# Tuning a minibinder against a Bacillota L,D-transpeptidase

The target was an L,D-transpeptidase from Bacillota, a member of an enzyme family known for cross-linking the bacterial cell wall. Its binding site combined a short helical stretch with strands and loops, presenting a mix of aromatic, aliphatic and charged side chains.

Target sequence, possibly a single domain of the enzyme: MYRPQTWSYAPNLGRIVIDIPTKILTFYYSGRVYGPYPVALGKPSTPTPAGNWTIVEKDPNPWWEVLGSRWMGLDVPWGDYGIHGTNAPWSIGHYVSNGCIRMHNADVETICPLVVLGTPVDIQGRYPAYRYRR

Starting binder sequence: MSDEEEFHSLVEELAAQYHVASKAPELVTDAAAEEIRRSARRLRAHMRRTGISSDSAKRLLEAAKRLLRYHDQ

Structure prediction before any mutation:
Amino acid sequence: MYRPQTWSYAPNLGRIVIDIPTKILTFYYSGRVYGPYPVALGKPSTPTPAGNWTIVEKDPNPWWEVLGSRWMGLDVPWGDYGIHGTNAPWSIGHYVSNGCIRMHNADVETICPLVVLGTPVDIQGRYPAYRYRR
Amino acid sequence: MSDEEEFHSLVEELAAQYHVASKAPELVTDAAAEEIRRSARRLRAHMRRTGISSDSAKRLLEAAKRLLRYHDQ
Repeated sequence: MYRPQTWSYAPNLGRIVIDIPTKILTFYYSGRVYGPYPVALGKPSTPTPAGNWTIVEKDPNPWWEVLGSRWMGLDVPWGDYGIHGTNAPWSIGHYVSNGCIRMHNADVETICPLVVLGTPVDIQGRYPAYRYRR
Repeated sequence: MSDEEEFHSLVEELAAQYHVASKAPELVTDAAAEEIRRSARRLRAHMRRTGISSDSAKRLLEAAKRLLRYHDQ
């Protein structure tokens, strides 16, 4: 690696890792591991964007029920994606959203107070090629 | 996907777009406004076709309409 890690020169930002094939989110913060947490991800036709993103917004009380109890927005340049709670907990563990990452409200409530603006979010892996198999 | 799950996903998409835009309406780009307009049209069309609705979806559509009018002025 020829570039320094940016977080080595910043406050403790932690790191969120989201694995698309397994639909889990893990938060690493202050030497602790939070999770793994099951998540809902985007449908293959409206995928959750793989890449290395950054938390740029937090709302501990989003107004719209569909966003659940917390909202943490990402800096994806082509769309308005976030990690948020849900009023549809039965959807967790499935590829059903239009790209946002849904968490159980209890899980997002656990990590949101520790996540800060600037926290890196690494969304990794590829969607499975099982359209006809479920 | 069921009509109910598609409805929820359409509401979620518009809600996420509106949530971001409403924090600084004066900074909304034309591209962001167009995405909101497209998502609102899709949600309304789904509601008309299926008869599925909710108070939350109706409020969100009205909020998006106000934001788009502000953007267009």

All structures and binding effects described here came from computational prediction, not from experiments.

The 73-residue minibinder made most of its contacts through helix 1, while helix 3 met the target's Trp64 and Glu65. Each mutant carried one replacement and was compared with the baseline, meaning the best design up to that point.

## Tyrosine 18 to phenylalanine

Changing the binder's tyrosine 18 to phenylalanine decreased predicted affinity, so the starting design remained the baseline. Tyr18, in helix 1, had rested against the target's Trp64. Phenylalanine keeps the ring and lacks only the hydroxyl, hinting that this polar tip mattered. However, the mutant could not be placed reliably on the target, and the original contacts did not reveal the hydroxyl's role.

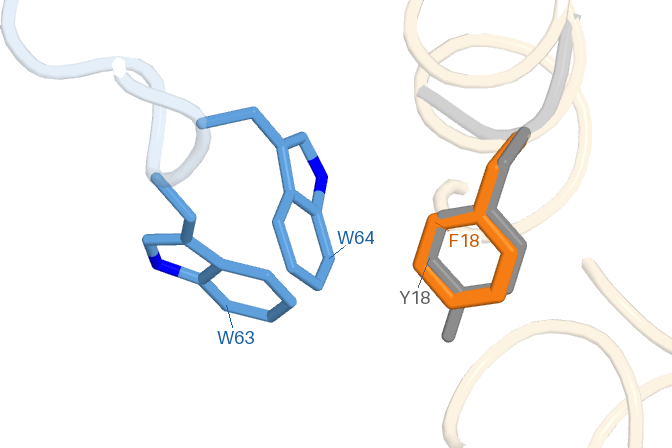
Tyrosine 18 to phenylalanine, with the old side chain in gray, the new one in orange, and the target's Trp63 and Trp64 in blue. Dashes in these pictures mark polar contacts in a single prediction; the text follows the consensus of the predictions, so the two can differ.

## Valine 11 to methionine

Predicted affinity increased greatly with valine 11 to methionine, and this mutant became the baseline. Val11, in helix 1, had sat against the target's Val66, which methionine only grazed. The binder's His19 also lost contact with the target's Pro62. Methionine generally suits a helix better than beta-branched valine, which may have helped, but the contacts did not explain the gain.

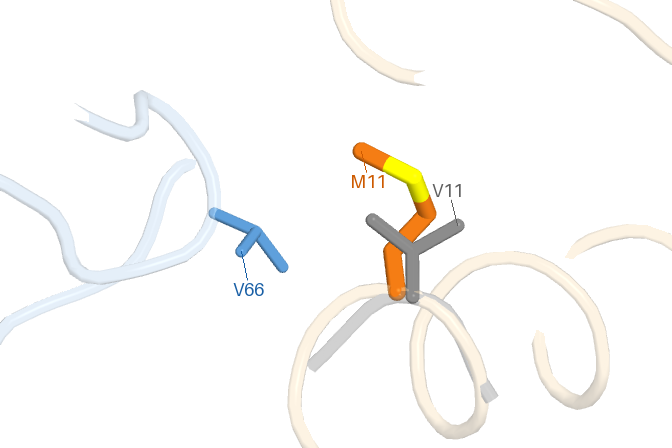
Valine 11 to methionine, beside the target's Val66.

## Lysine 23 to glutamine

Lysine 23 to glutamine brought a large decrease in predicted affinity and was discarded. From helix 1, Lys23 had leaned on the target's Glu57 and formed a salt bridge with its Asp59. Neutral glutamine kept the Glu57 contact but lost the bridge, suggesting that this acidic patch favored a positive partner.

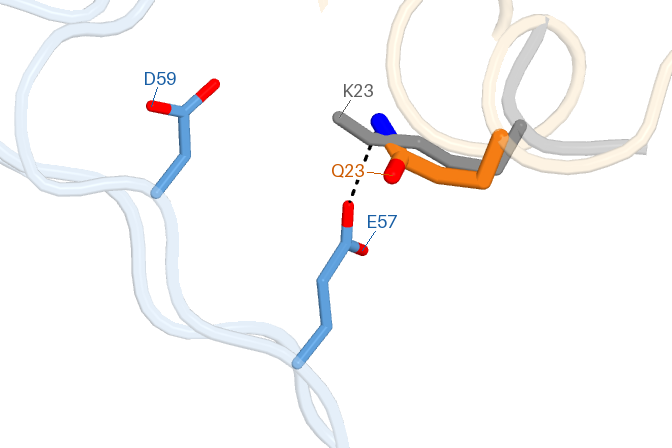
Lysine 23 to glutamine, with the target's Glu57 and Asp59.

## Alanine 63 to leucine

In helix 3, alanine 63 to leucine sharply decreased predicted affinity, and alanine stayed. Both side chains touched the target's Trp64, so the added bulk found no new partner. Leucine may have crowded a space suited to a methyl group, although the contacts alone did not show this.

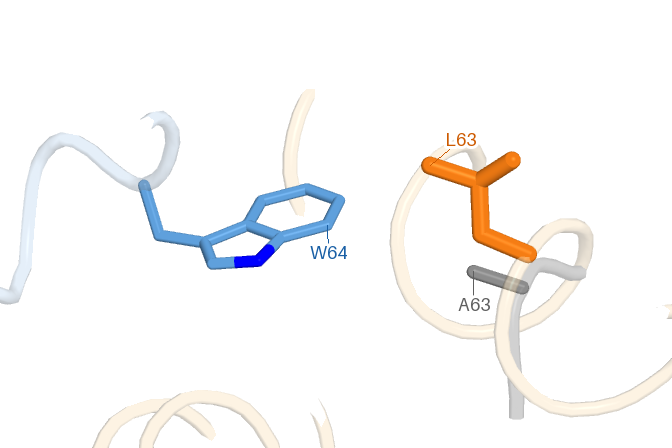
Alanine 63 to leucine, next to the target's Trp64.

## Histidine 19 to asparagine

A steep decrease in predicted affinity followed histidine 19 to asparagine, leaving the baseline unchanged. His19, in helix 1, had hydrogen-bonded to the target's Glu57 while nestling against its Asp59, Leu67 and Trp71. The mutant gave no dependable bound structure. Asparagine can also form hydrogen bonds, but it probably could not match the ring's reach and contact surface.

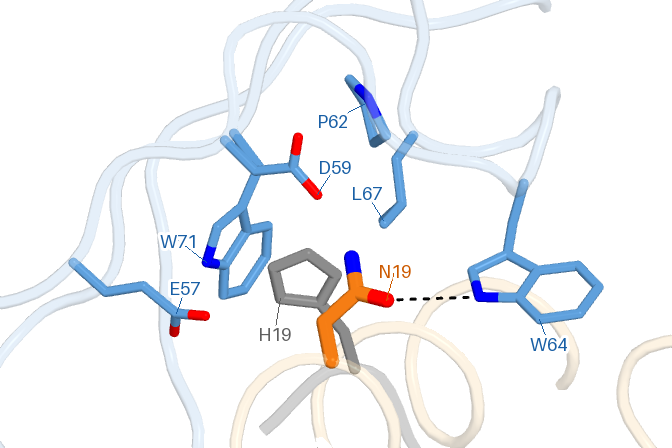
Histidine 19 to asparagine, among the target's Glu57, Asp59, Leu67 and Trp71.

## Valine 20 to arginine

With valine 20 to arginine, predicted affinity decreased, so valine was retained. This helix 1 residue had touched the target's Asp80. Arginine kept that contact, formed salt bridges with the target's Glu57 and Asp80, and hydrogen-bonded to its Leu74 backbone. The binder's His19 also gained a hydrogen bond to the target's Asp59.

These richer contacts did not account for the result. Perhaps immobilizing a long, charged side chain and stripping away its water cost more than the new bonds returned.

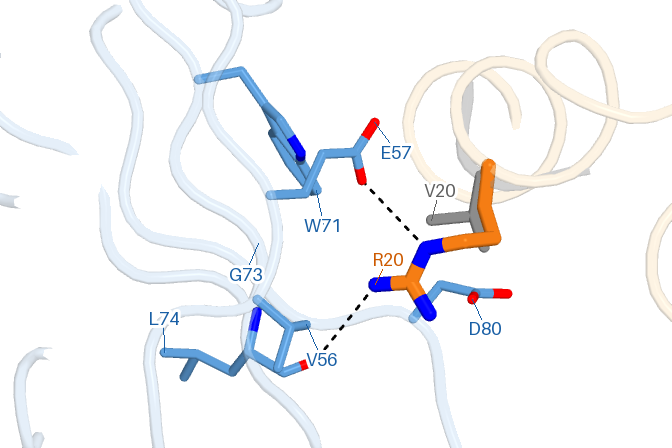
Valine 20 to arginine, with the target's Glu57, Leu74 and Asp80.

## Alanine 15 to glycine

Alanine 15 to glycine decreased predicted affinity by a wide margin and was dropped. The alanine's methyl group had tucked against the target's Trp64 and Leu67, whereas the mutant's placement was uncertain. Glycine removes that nonpolar contact and tends to loosen helices, so both the fit and helix 1 itself may have suffered.

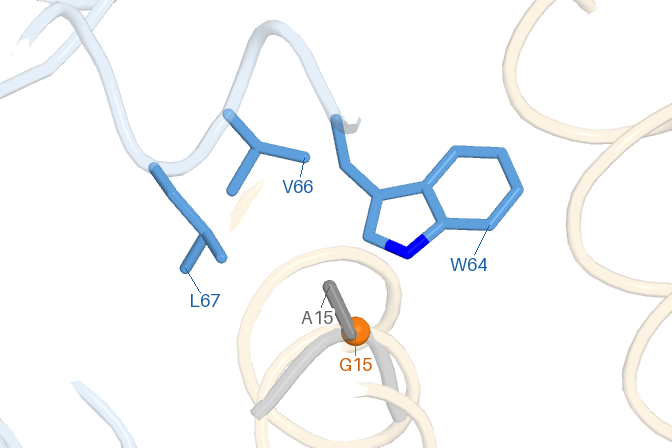
Alanine 15 to glycine, near the target's Trp64, Val66 and Leu67.

## Histidine 8 to tryptophan

Predicted affinity decreased heavily on changing histidine 8 to tryptophan, and the baseline stood. Early in helix 1, His8 had contacted the target's Val66 and Ala88 and hydrogen-bonded to its Asn87. No trustworthy arrangement emerged for the mutant. The larger ring plausibly could not fit that space while preserving the hydrogen bond.

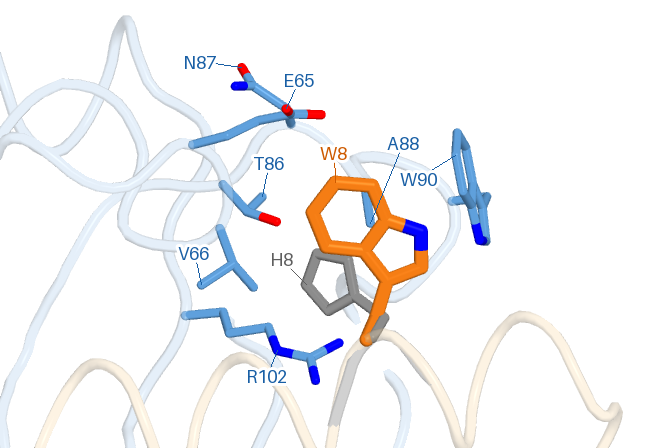
Histidine 8 to tryptophan, with the target's Val66, Asn87 and Ala88.

## Serine 56 to glutamate

Serine 56 to glutamate produced a large increase in predicted affinity and joined Met11 in the baseline. Ser56, in helix 3, had hydrogen-bonded to the target's Glu65. The longer glutamate lay against the target's Trp64 and Glu65 and hydrogen-bonded to the backbone of its Glu65 and Val66.

This put a negative charge close to the target's Glu65, which would normally be unfavorable. Carboxylates are good partners for backbone NH groups at the start of a helix, though, and that benefit may have outweighed the repulsion.

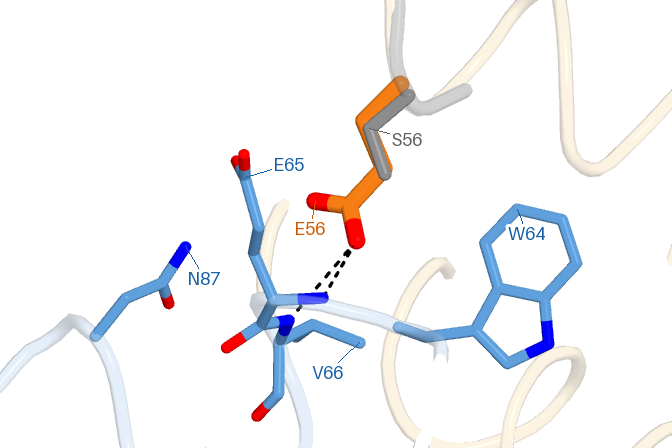
Serine 56 to glutamate, alongside the target's Trp64, Glu65 and Val66.

## Glutamate 12 to leucine

Switching glutamate 12 to leucine greatly decreased predicted affinity, so glutamate stayed in helix 1. It had fitted against the target's His84 and Arg102, making a hydrogen bond to the former and a salt bridge to the latter. Leucine touched the target's Val66, Leu67 and Arg102 but could make neither bond. The binder's Ser9 also lost hydrogen bonds to the target's Arg102 and Val96 backbone. Nonpolar contact was apparently a poor substitute for this polar network.

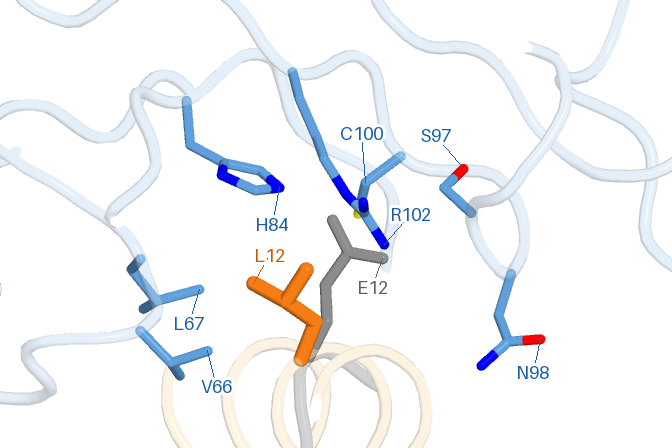
Glutamate 12 to leucine, among the target's Val66, Leu67, His84 and Arg102.

## Glutamate 35 to arginine

Glutamate 35 to arginine increased predicted affinity and was carried forward with Met11 and Glu56. The glutamate, in helix 2, had made no consistent contact with the target. Arginine reached a target loop, touching Gly79 and forming a salt bridge with Asp80, which the binder's Gln17 now contacted too. Reversing the charge near this acidic residue probably helped extend the interface.

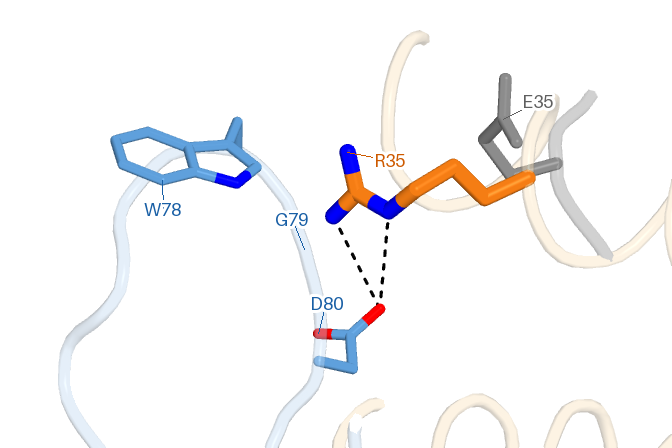
Glutamate 35 to arginine, by the target's Trp78, Gly79 and Asp80.

## Glutamate 13 to asparagine

Predicted affinity was essentially unchanged by glutamate 13 to asparagine, which was not adopted. Either side chain reached from helix 1 to the target's Asn98, and in the mutant the binder's Ser9 gained a hydrogen bond to that same residue. A negative charge seemed dispensable here.

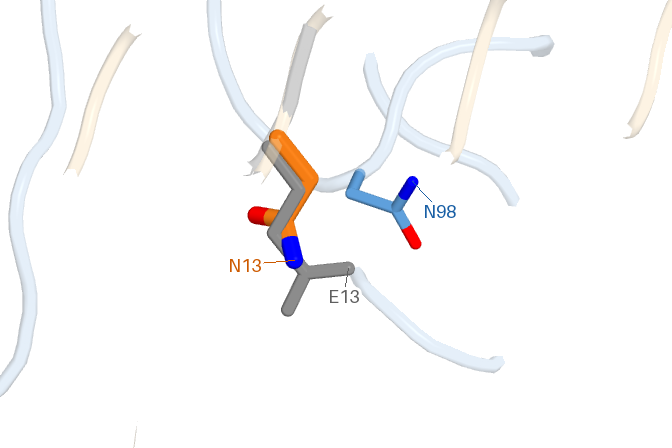
Glutamate 13 to asparagine, beside the target's Asn98.

## Glutamate 5 to aspartate

Shortening glutamate 5 to aspartate left predicted affinity about level, and the baseline was kept. Although Glu5, in helix 1, had paired with the target's Arg102 in the starting design, it had no persistent partner in the current baseline. Aspartate merely brushed the target's Trp90 and Val96, presumably too lightly to matter.

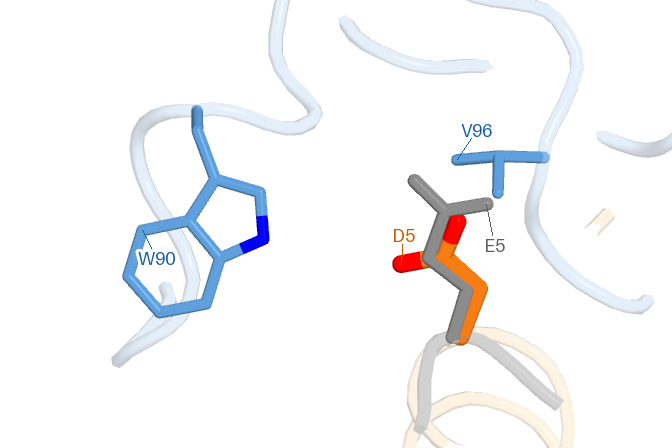
Glutamate 5 to aspartate, near the target's Trp90 and Val96.

## Glutamate 5 to tyrosine

Glutamate 5 to tyrosine made no clear difference to predicted affinity and was set aside. Where glutamate had lacked a stable contact, the aromatic ring settled against the target's Trp90 and Val96. Together with the aspartate mutant, this suggested a tolerant position where extra contact counted for little.

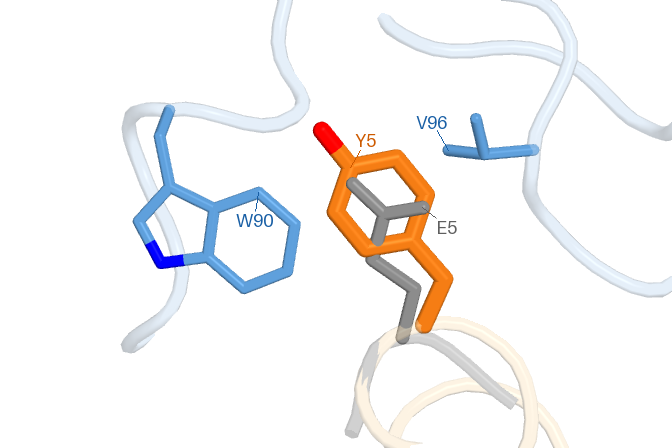
Glutamate 5 to tyrosine, with the target's Trp90 and Val96.

## Histidine 19 to tyrosine

Changing histidine 19 to tyrosine decreased predicted affinity, so histidine remained. Tyrosine preserved the contacts with the target's Asp59, Leu67 and Trp71 and added its Pro62, but hydrogen-bonded to Asp59 instead of Glu57. Elsewhere, the binder's Glu5 gained contact with the target's Val96 and a salt bridge to its Arg102. Since smaller asparagine and larger tyrosine both fell short, histidine's particular size and bonding geometry probably mattered.

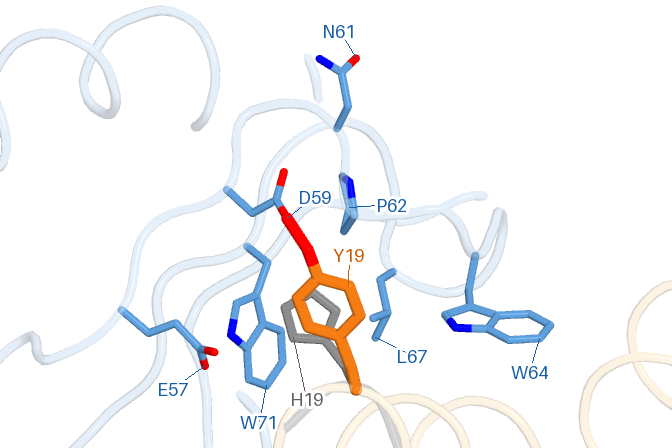
Histidine 19 to tyrosine, among the target's Glu57, Asp59, Pro62, Leu67 and Trp71.

## Serine 9 to alanine

Predicted affinity held roughly steady with serine 9 to alanine, and the replacement was not kept. Ser9, in helix 1, had hydrogen-bonded to the backbone of the target's Val96. Alanine instead touched the target's Ser97, while the binder's His8 gained a hydrogen bond to the target's Arg102. These changes may have offset one another.

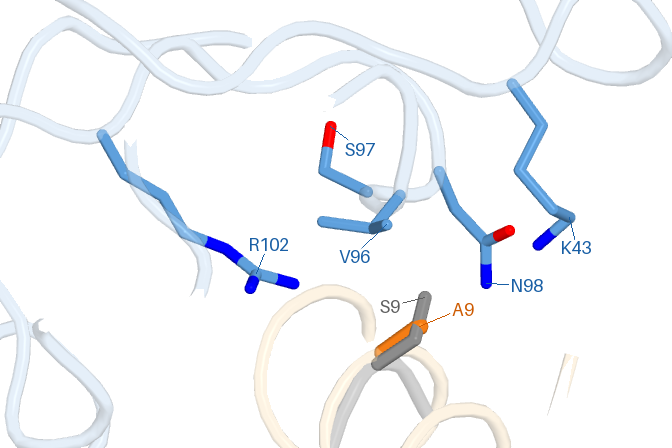
Serine 9 to alanine, near the target's Val96, Ser97 and Arg102.

## The resulting design

The best design combined valine 11 to methionine, serine 56 to glutamate and glutamate 35 to arginine. Its predicted affinity was far higher than the starting binder's, and its interface was modelled with confidence.

Final binder sequence: MSDEEEFHSLMEELAAQYHVASKAPELVTDAAAERIRRSARRLRAHMRRTGISSDEAKRLLEAAKRLLRYHDQ

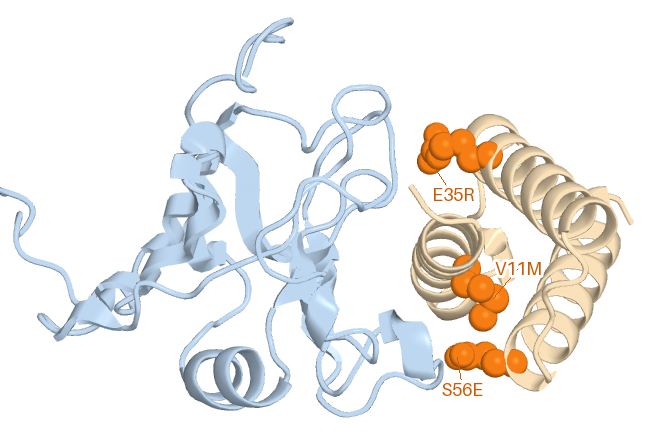
The whole final complex, with the target in pale blue, the binder in pale orange and the side chains that differ from the start as orange spheres.

## What this target wants from a binder

The predictions favored an interface built on helix 1, with well-matched polar side chains. Binder Glu12 served the target's His84 and Arg102, binder His8 met its Asn87, and binder His19 and Lys23 faced its acidic Glu57 and Asp59. Around the target's Trp64, they preferred tyrosine at binder position 18 and small alanines at 15 and 63.

They also favored methionine at binder position 11, for reasons the contacts left open, glutamate at 56 to engage the target's backbone, and arginine at 35 to pair with its Asp80. Binder positions 5, 9 and 13 tolerated the replacements tried.

The changes to avoid, by these predictions, were removing the binder's charge at 12 or 23, adding bulk at 8 or 63, trimming 15 or 18, and resizing 19. Valine was also preferred to arginine at 20 despite arginine's salt bridges, so more contacts alone did not ensure higher predicted affinity.